Interviewer: How does a small helical protein grip a surface crowded with arginine and lysine, edged with prolines, and carrying little negative charge of its own? That is the problem posed by this site on a small heat shock protein, a molecular chaperone from Methanoregula. The starting point is a 92-residue minibinder.
Target: MRHERQERSSAFNPSVHRRDEGRTIHVTVPLDGIAEEQIRFDLEKTTLTLSVTRDSEVTKKTLRVPGGTRFFKKKIHDGILEIILEKPAP
Starting binder: SPLERMIRRLVREMQRALRELRRIFRDDPEAVRIIREIMRLVRGVEDFDRMYDLLDELAGHLGDNEEAVRIYYRAFGLLIELEEANEELAAQ

Co-folded model of the target and the binder:
């Protein structure tokens, strides 16, 4: 996936799917076998960083977002992480 | 190549969006300065981190102007596509 940058951890490389929905950005990540406490994410300037810890290794994926974008919702269902981000209001 | 053609198209579309923003912000010298710098960097297809930082700075000038916000997000999306295409070209 061209939308993701990969640390050189060879065994675990989840795909990241991004969908812009007007005022929101929807990010979907299949994370089968990953518990919620293994997942961290950070928004800084124009970068969302998703960090997944597995077997004492950390895999990072980054996405570009508009400045001022904020976290709105996170849910994990059936091994799929869904993150909804809200762009800043006009 | 197809990637090179795509990059040229994305640069043209980005320049068009930036010109629309420059027109909207013509009476805001700081916004115009930011837009001109982005236009320069887009032409060279270089320094993407700086272009994102400049777009973030420009966001502080948008206020509640709905037209400007719409064009700004179009420009942001185009920059993402341009960066992806440029990375793919470099990997060939």
């Amino acid at each position: 996936m061209r939308h993701e940058r990969q640390e050189r951890s060879s065994a675990f490389n989840p795909s990241v799917h991004r969908r812009d929905e007007g005022r929101t950005i929807h990010v979907t990540v299949p994370l089968d076998g990953i518990a919620e406490e293994q997942i961290r994410f950070d928004l800084e300037k124009t970068t969302l960083t998703l960090s997944v810890t597995r077997d004492s290794e950390v895999t990072k994926k980054t996405l570009r977002v508009p400045g001022g974008t904020r976290f709105f919702k996170k849910k994990i269902h059936d091994g799929i992480l869904e993150i909804i981000l809200e762009k800043p209001a006009p | 190549s197809p990637l090179e053609r795509m990059i040229r198209r994305l640069v043209r579309e980005m320049q068009r969006a930036l010109r629309e923003l420059r027109r909207i912000f013509r009476d805001d010298p700081e916004a115009v300065r930011i837009i001109r710098e982005i236009m320069r960097l887009v032409r060279g297809v270089e320094d993407f981190d700086r272009m994102y930082d400049l777009l973030d700075e420009l966001a502080g000038h948008l206020g509640d102007n709905e037209e400007a916000v719409r064009i700004y997000y179009r420009a942001f999306g185009l920059l993402i596509e341009l960066e992806e295409a440029n990375e793919e070209l470099a990997a060939q």

Designer: The starting binder uses two helices. On helix 3, D49 forms a salt bridge with target R64, Y52 packs against that same arginine, and D56 rests on T46. On helix 4, V69 meets P90, Y73 packs on P66 and K87 and hydrogen-bonds to the backbone of P88, and F76 covers T46, R64, V65 and P66. I80 and E83 also reach R64, E83 through a salt bridge, while E84 lies against R2. Everything here, structures and binding effects alike, is a model's prediction, not an experimental finding.

Interviewer: Take N65→S, in the loop before helix 4. Is the variant predicted to gain or lose affinity compared with the parent sequence?

Designer: Neither; predicted affinity is about the same. N65 makes no steady contact with the target, and neither does S65. One small polar residue replaces another away from the interface, which probably explains the indifference. The parent sequence stays as it was.

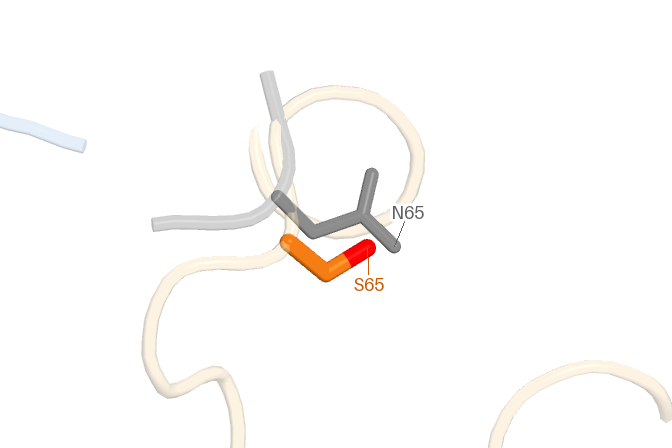
N65→S in close-up, old side chain gray and new one orange, with no target residue (blue) close enough to be drawn. Only one of the repeated predictions is pictured each time, with dashes for its possible hydrogen bonds; a bond that most other predictions lack is treated as absent in the text.

Interviewer: Next, E4→R/Y73→W, on helices 1 and 4. Favourable or unfavourable for binding?

Designer: Unfavourable, by prediction. E4 has no steady target contact, whereas Y73 packs on P66 and K87 and hydrogen-bonds to the backbone of P88. The model finds no reliable placement for the variant, so its new contacts are unknown. Losing the tyrosine's hydrogen bond may contribute, but the two swaps can't be separated. Neither is kept.

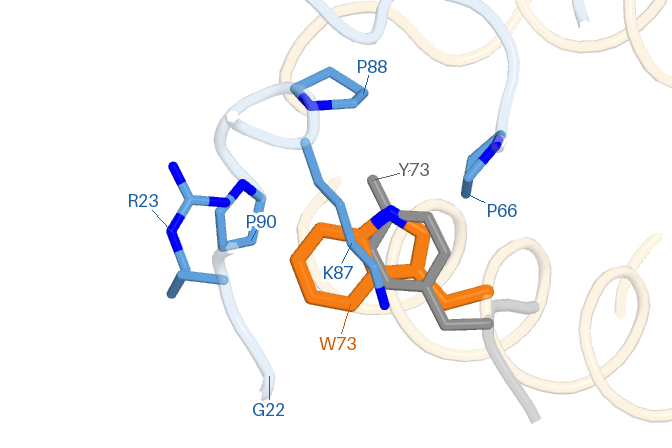
Y73→W in close-up, with target residues G22, R23, P66, K87, P88 and P90.

Interviewer: A colleague thinks the E84→K variant, changed on helix 4, binds more poorly than the parent sequence. Is that right?

Designer: Your colleague is right, as far as the model can tell: weaker binding is predicted. E84 packs on target R2, so the swap replaces a negative charge with a positive one beside an arginine. Repulsion is the likely reason, though the variant's pose is uncertain. E84 stays.

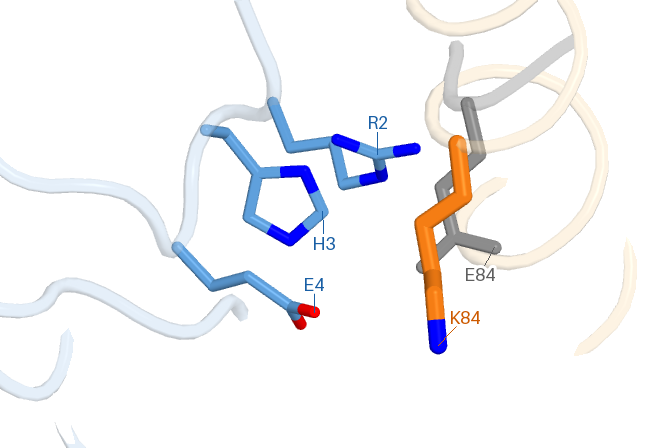
E84→K in close-up, with target residues R2, H3 and E4.

Interviewer: Should Y73→T be avoided?

Designer: Yes, predicted binding drops. This swap stands alone, so the loss belongs to position 73. Threonine is much smaller than tyrosine and has no aromatic ring, so it probably can't replace the packing on P66 and K87. The modelled pose is not dependable enough to show what T73 touches. Y73 stays.

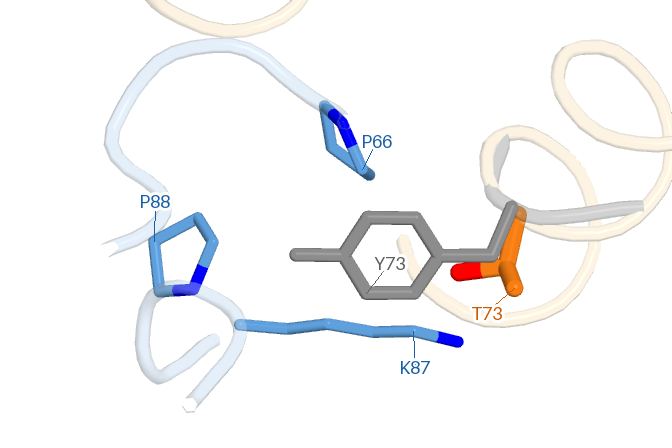
Y73→T in close-up, laid onto the earlier design's pose, with target residues P66, K87 and P88.

Interviewer: Does A85→W, on helix 4, make this a better or a worse binder?

Designer: A worse one, by prediction. A85 has no steady contact with the target, and the model can't place W85 with confidence. A likely reason is bulk: tryptophan is far larger than alanine and may not fit here. The alanine is retained.

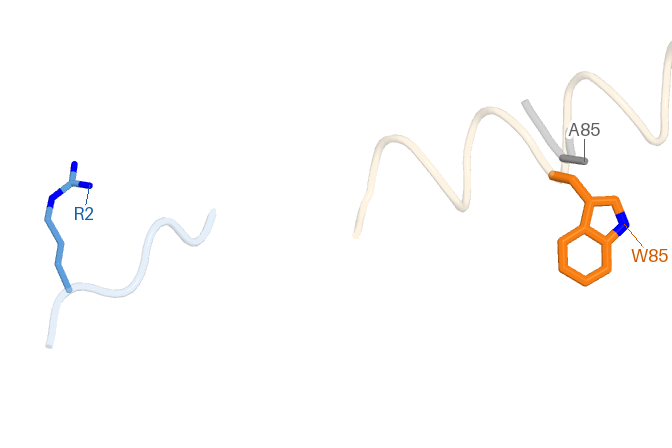
A85→W in close-up, with target residue R2.

Interviewer: And I80→V, also on helix 4? Does it gain or lose affinity?

Designer: It gains affinity in the model. I80 packs on target R64; V80 packs on R18 instead. Valine is slightly smaller and still hydrophobic, so it may simply fit better at this spot. V80 is carried forward into the new parent sequence.

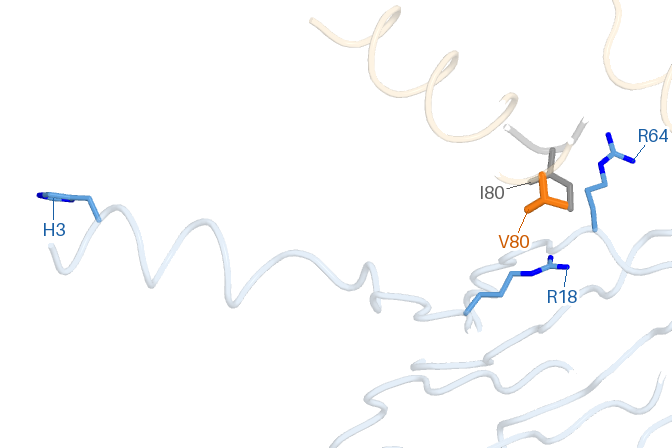
I80→V in close-up, with target residues H3, R18 and R64.

Interviewer: With V80 in place, is D56→Y/Y73→R favourable or unfavourable?

Designer: Strongly unfavourable, by prediction. D56 packs on T46, and Y73 has its proline, lysine and backbone contacts. No trustworthy pose emerges for the variant. Arginine at 73 would put positive charge near K87, a plausible cause of trouble, but the pair doesn't show how much each swap costs. Both are dropped.

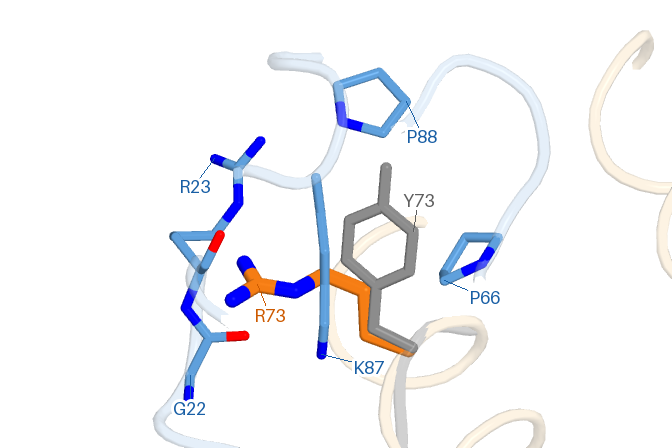
Y73→R in close-up, laid onto the earlier design's pose, with target residues G22, R23, P66, K87 and P88.

Interviewer: My colleague expects V69→I/E83→I to bind more poorly than the parent sequence. Do you agree?

Designer: I do; the predicted loss is large. V69 packs on P90, and E83 forms a salt bridge with target R64. Isoleucine carries no charge, so it can't keep that salt bridge, which may be part of the cost. The new contacts are unresolved and the swaps are tested only together. Neither goes forward.

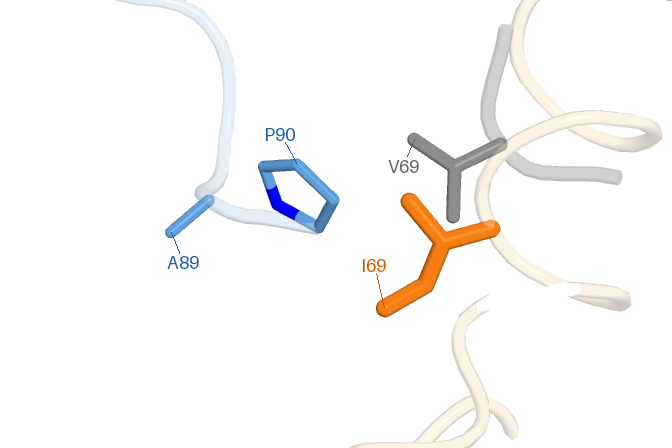
V69→I in close-up, with target residues A89 and P90.

Interviewer: Should D64→R/Y73→W be avoided? D64 sits in the loop before helix 4.

Designer: No, it is predicted to boost binding. D64 only grazes P90, while R64 packs on it. W73 trades the P66 and P88 contacts for R23, keeping K87. The E83 salt bridge with target R64 disappears, yet the balance is still better. Larger side chains at both positions may provide more packing. The earlier tryptophan variant did worse, but with a different partner swap and without V80, so W73 can't take sole credit. Both swaps join the parent sequence.

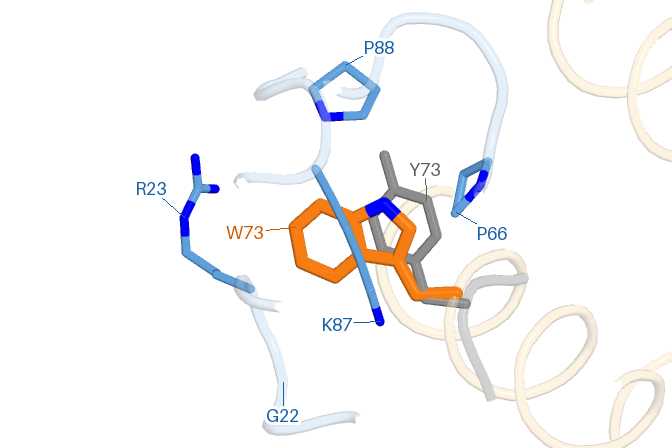
Y73→W in close-up, with target residues G22, R23, P66, K87 and P88.

Interviewer: Next, G77→R/A90→Q, both on helix 4. A better or a worse binder?

Designer: A much worse one, by prediction. Neither G77 nor A90 has a steady target contact, and the variant's pose is too uncertain to read. The contacts therefore don't explain the loss or say which swap causes it. Both are left out.

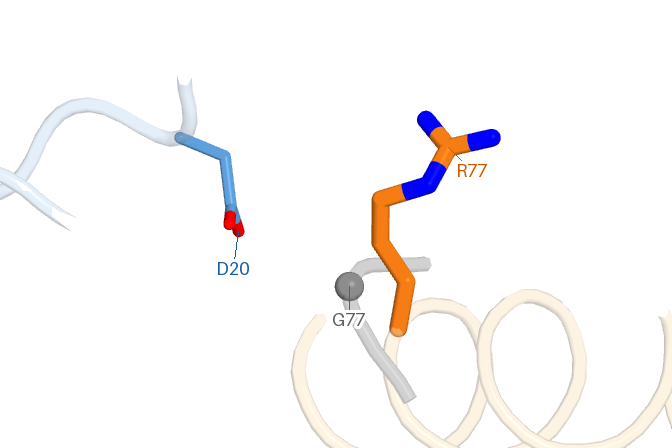
G77→R in close-up, with target residue D20.

Interviewer: What about G77→R/N86→Y, again on helix 4? Does affinity rise or fall?

Designer: It rises, according to the model. R77 now packs on D20, where G77 had no steady contact; N86 and Y86 both lack one. The attraction between arginine and aspartate is a reasonable explanation. Still, the same R77 appears in the losing pair with Q90, so its benefit isn't isolated. R77 and Y86 are carried forward.

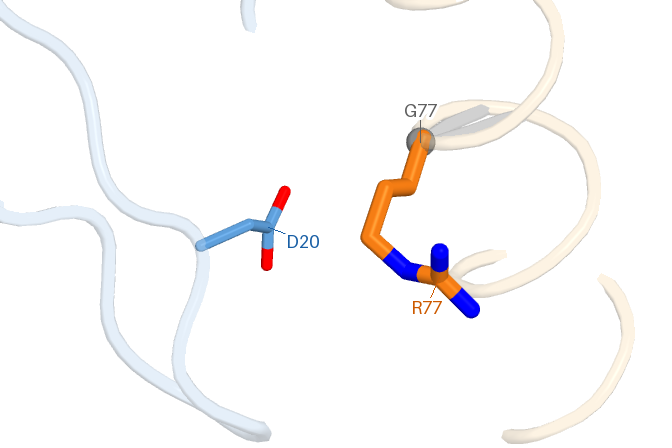
G77→R in close-up, with target residue D20.

Interviewer: Is E66→R, at the start of helix 4, favourable or unfavourable?

Designer: Unfavourable, with a large predicted loss, and here the swap is alone. E66 packs on P90. Reversing its charge on a surface this basic is the probable problem, although no firm pose shows where R66 goes. E66 stays.

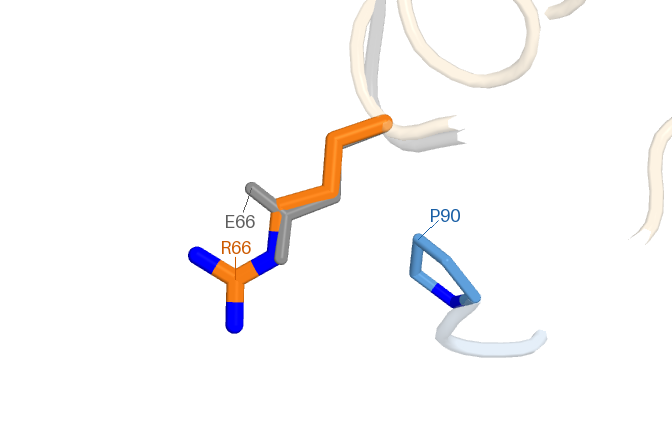
E66→R in close-up, laid onto the earlier design's pose, with target residue P90.

Interviewer: Does R77→W/V80→A bind more poorly than the parent sequence, as my colleague thinks?

Designer: Yes, far more poorly, by prediction. R77 packs on D20 and V80 on R18. Tryptophan gives up the positive charge facing D20, and alanine offers less surface to R18; either could matter. The pose is unsettled and the pair can't be divided. R77 and V80 stay.

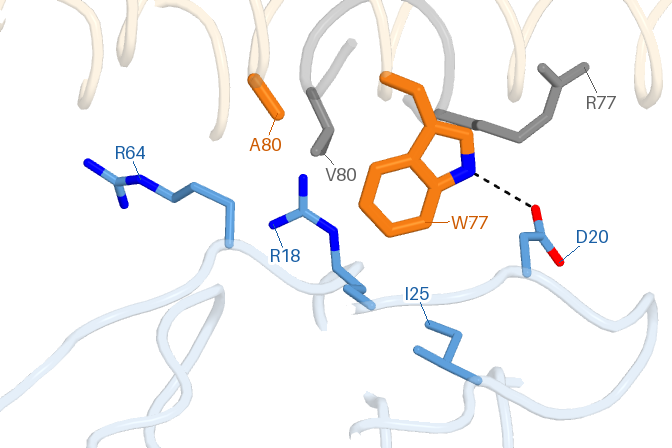
R77→W/V80→A in close-up, with target residues R18, D20, I25 and R64.

Interviewer: Should R64→N/E83→R be avoided?

Designer: Yes, predicted binding falls sharply. The binder's R64 packs on P90, and E83 has only a marginal contact with the target's own R64. Arginine at 83 would set like charges near each other, a likely penalty, but the variant has no clear pose and N64 may also contribute. Neither swap is kept.

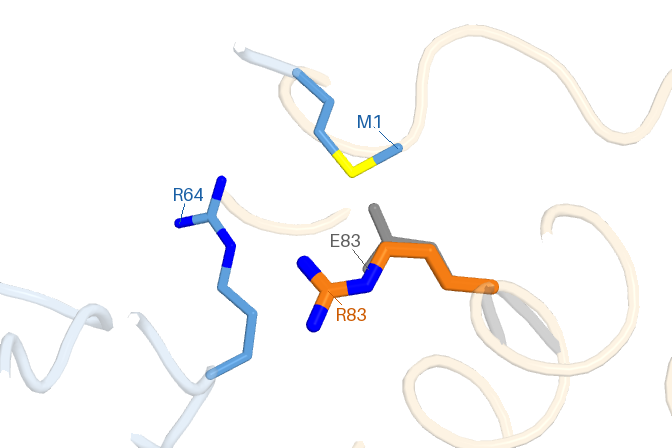
E83→R in close-up, laid onto the earlier design's pose, with target residues M1 and R64.

Interviewer: And A59→S/E83→Q, on helices 3 and 4: better or worse?

Designer: Better, by prediction. A59 and S59 both lack steady target contacts, and Q83 loses even the faint touch E83 had on target R64. So the contacts don't explain the gain, and neither swap can claim it. S59 and Q83 enter the parent sequence.

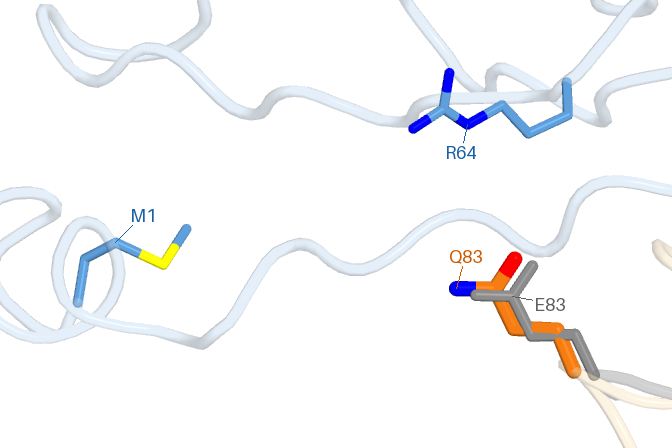
E83→Q in close-up, with target residues M1 and R64.

Interviewer: Does N65→S/E66→R gain or lose affinity?

Designer: It loses affinity in the model. S65 adds a slight touch on P90, and R66 still packs on P90 as E66 does. With that contact kept, the reversed charge at 66 is a more likely cause than lost packing. Both swaps are rejected.

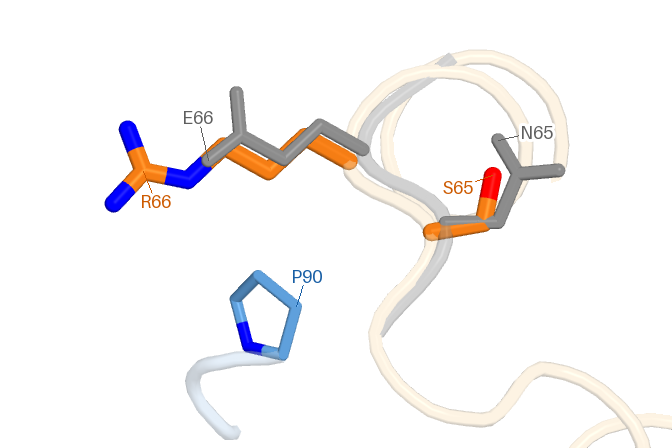
N65→S/E66→R in close-up, with target residue P90.

Interviewer: Is M14→L/W73→Y favourable or unfavourable?

Designer: Unfavourable, by prediction. Position 14, on helix 1, has no steady target contact before or after. W73 packs on G22, R23 and K87; Y73 returns to P66, K87 and P88, including the backbone hydrogen bond. Tryptophan's larger aromatic surface may suit this parent better, though M14→L clouds the comparison. W73 and M14 stay.

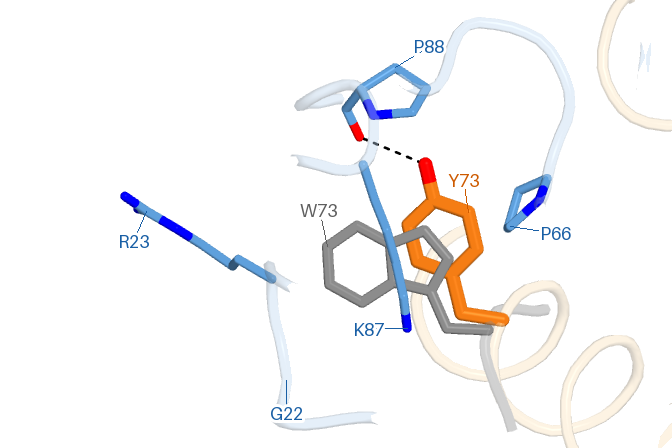
W73→Y in close-up, with target residues G22, R23, P66, K87 and P88.

Interviewer: My colleague suspects F76→M binds more poorly. Your opinion?

Designer: The model agrees, and the predicted drop is large. F76 packs on T46, R64, V65 and P66, a broad contact for one side chain. Methionine is hydrophobic but not aromatic, so the ring itself probably matters. The variant's pose is unclear, but the swap is alone. F76 stays.

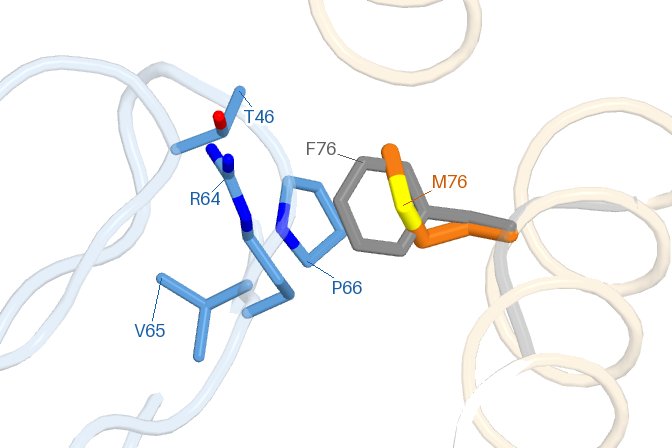
F76→M in close-up, laid onto the earlier design's pose, with target residues T46, R64, V65 and P66.

Interviewer: Should D53→N/W73→H be avoided?

Designer: Yes, a steep fall in binding is predicted. D53, on helix 3, has a passing contact with K45 that N53 loses. H73 packs on P66 and K87, giving up G22 and R23. Histidine's smaller ring may cover less of the target, but the lost charge at 53 could also count. Neither swap is adopted.

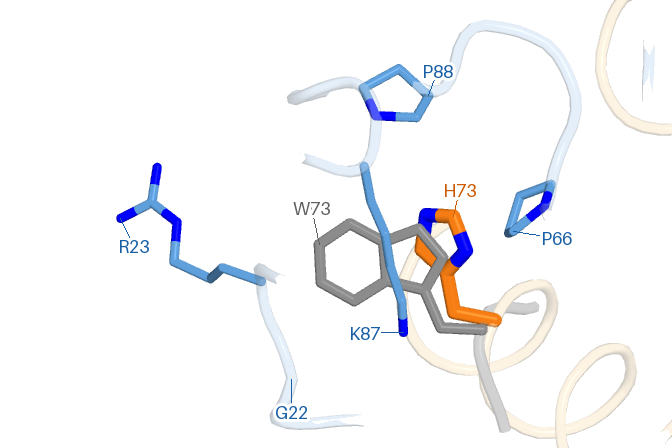
W73→H in close-up, with target residues G22, R23, P66, K87 and P88.

Interviewer: So where does the parent sequence end up?

Designer: The best design carries A59→S, D64→R, Y73→W, G77→R, I80→V, E83→Q and N86→Y, and is predicted to bind far better than the starting binder.
Final binder: SPLERMIRRLVREMQRALRELRRIFRDDPEAVRIIREIMRLVRGVEDFDRMYDLLDELSGHLGRNEEAVRIYWRAFRLLVELQEAYEELAAQ

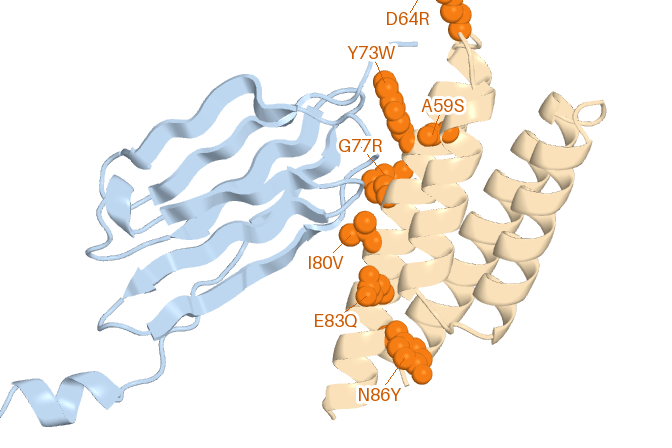
The whole final complex, target pale blue and binder pale orange, with the side chains that differ from the start as orange spheres.

Interviewer: What, then, does this target want from a binder?

Designer: The predictions favor a helix 4 that is mostly hydrophobic and aromatic, with charges placed individually. F76 is the clearest anchor: keep the phenylalanine over T46, R64, V65 and P66. Position 73 wants a large aromatic; threonine alone fails, and arginine and histidine fail in pairs. Tryptophan is favored in the later parents, though its record is mixed and always tied to partner swaps. Valine suits position 80 against R18, and V69 is best left on P90.

Charge depends on the neighbour. E66 should stay acidic, since arginine there loses both alone and in a pair. E84 shouldn't become lysine beside R2. Arginine at 77 can face D20, but its value depends on what accompanies it. At 83, glutamine appears in a winning pair, while isoleucine and arginine appear in losing ones.

On helix 3, D49 and Y52 hold target R64 and D56 meets T46. The first two are never varied and D56 only within a pair, so keeping them is prudent, not proven. Avoid bulk at A85, and don't assume that every gain will show up as a new contact.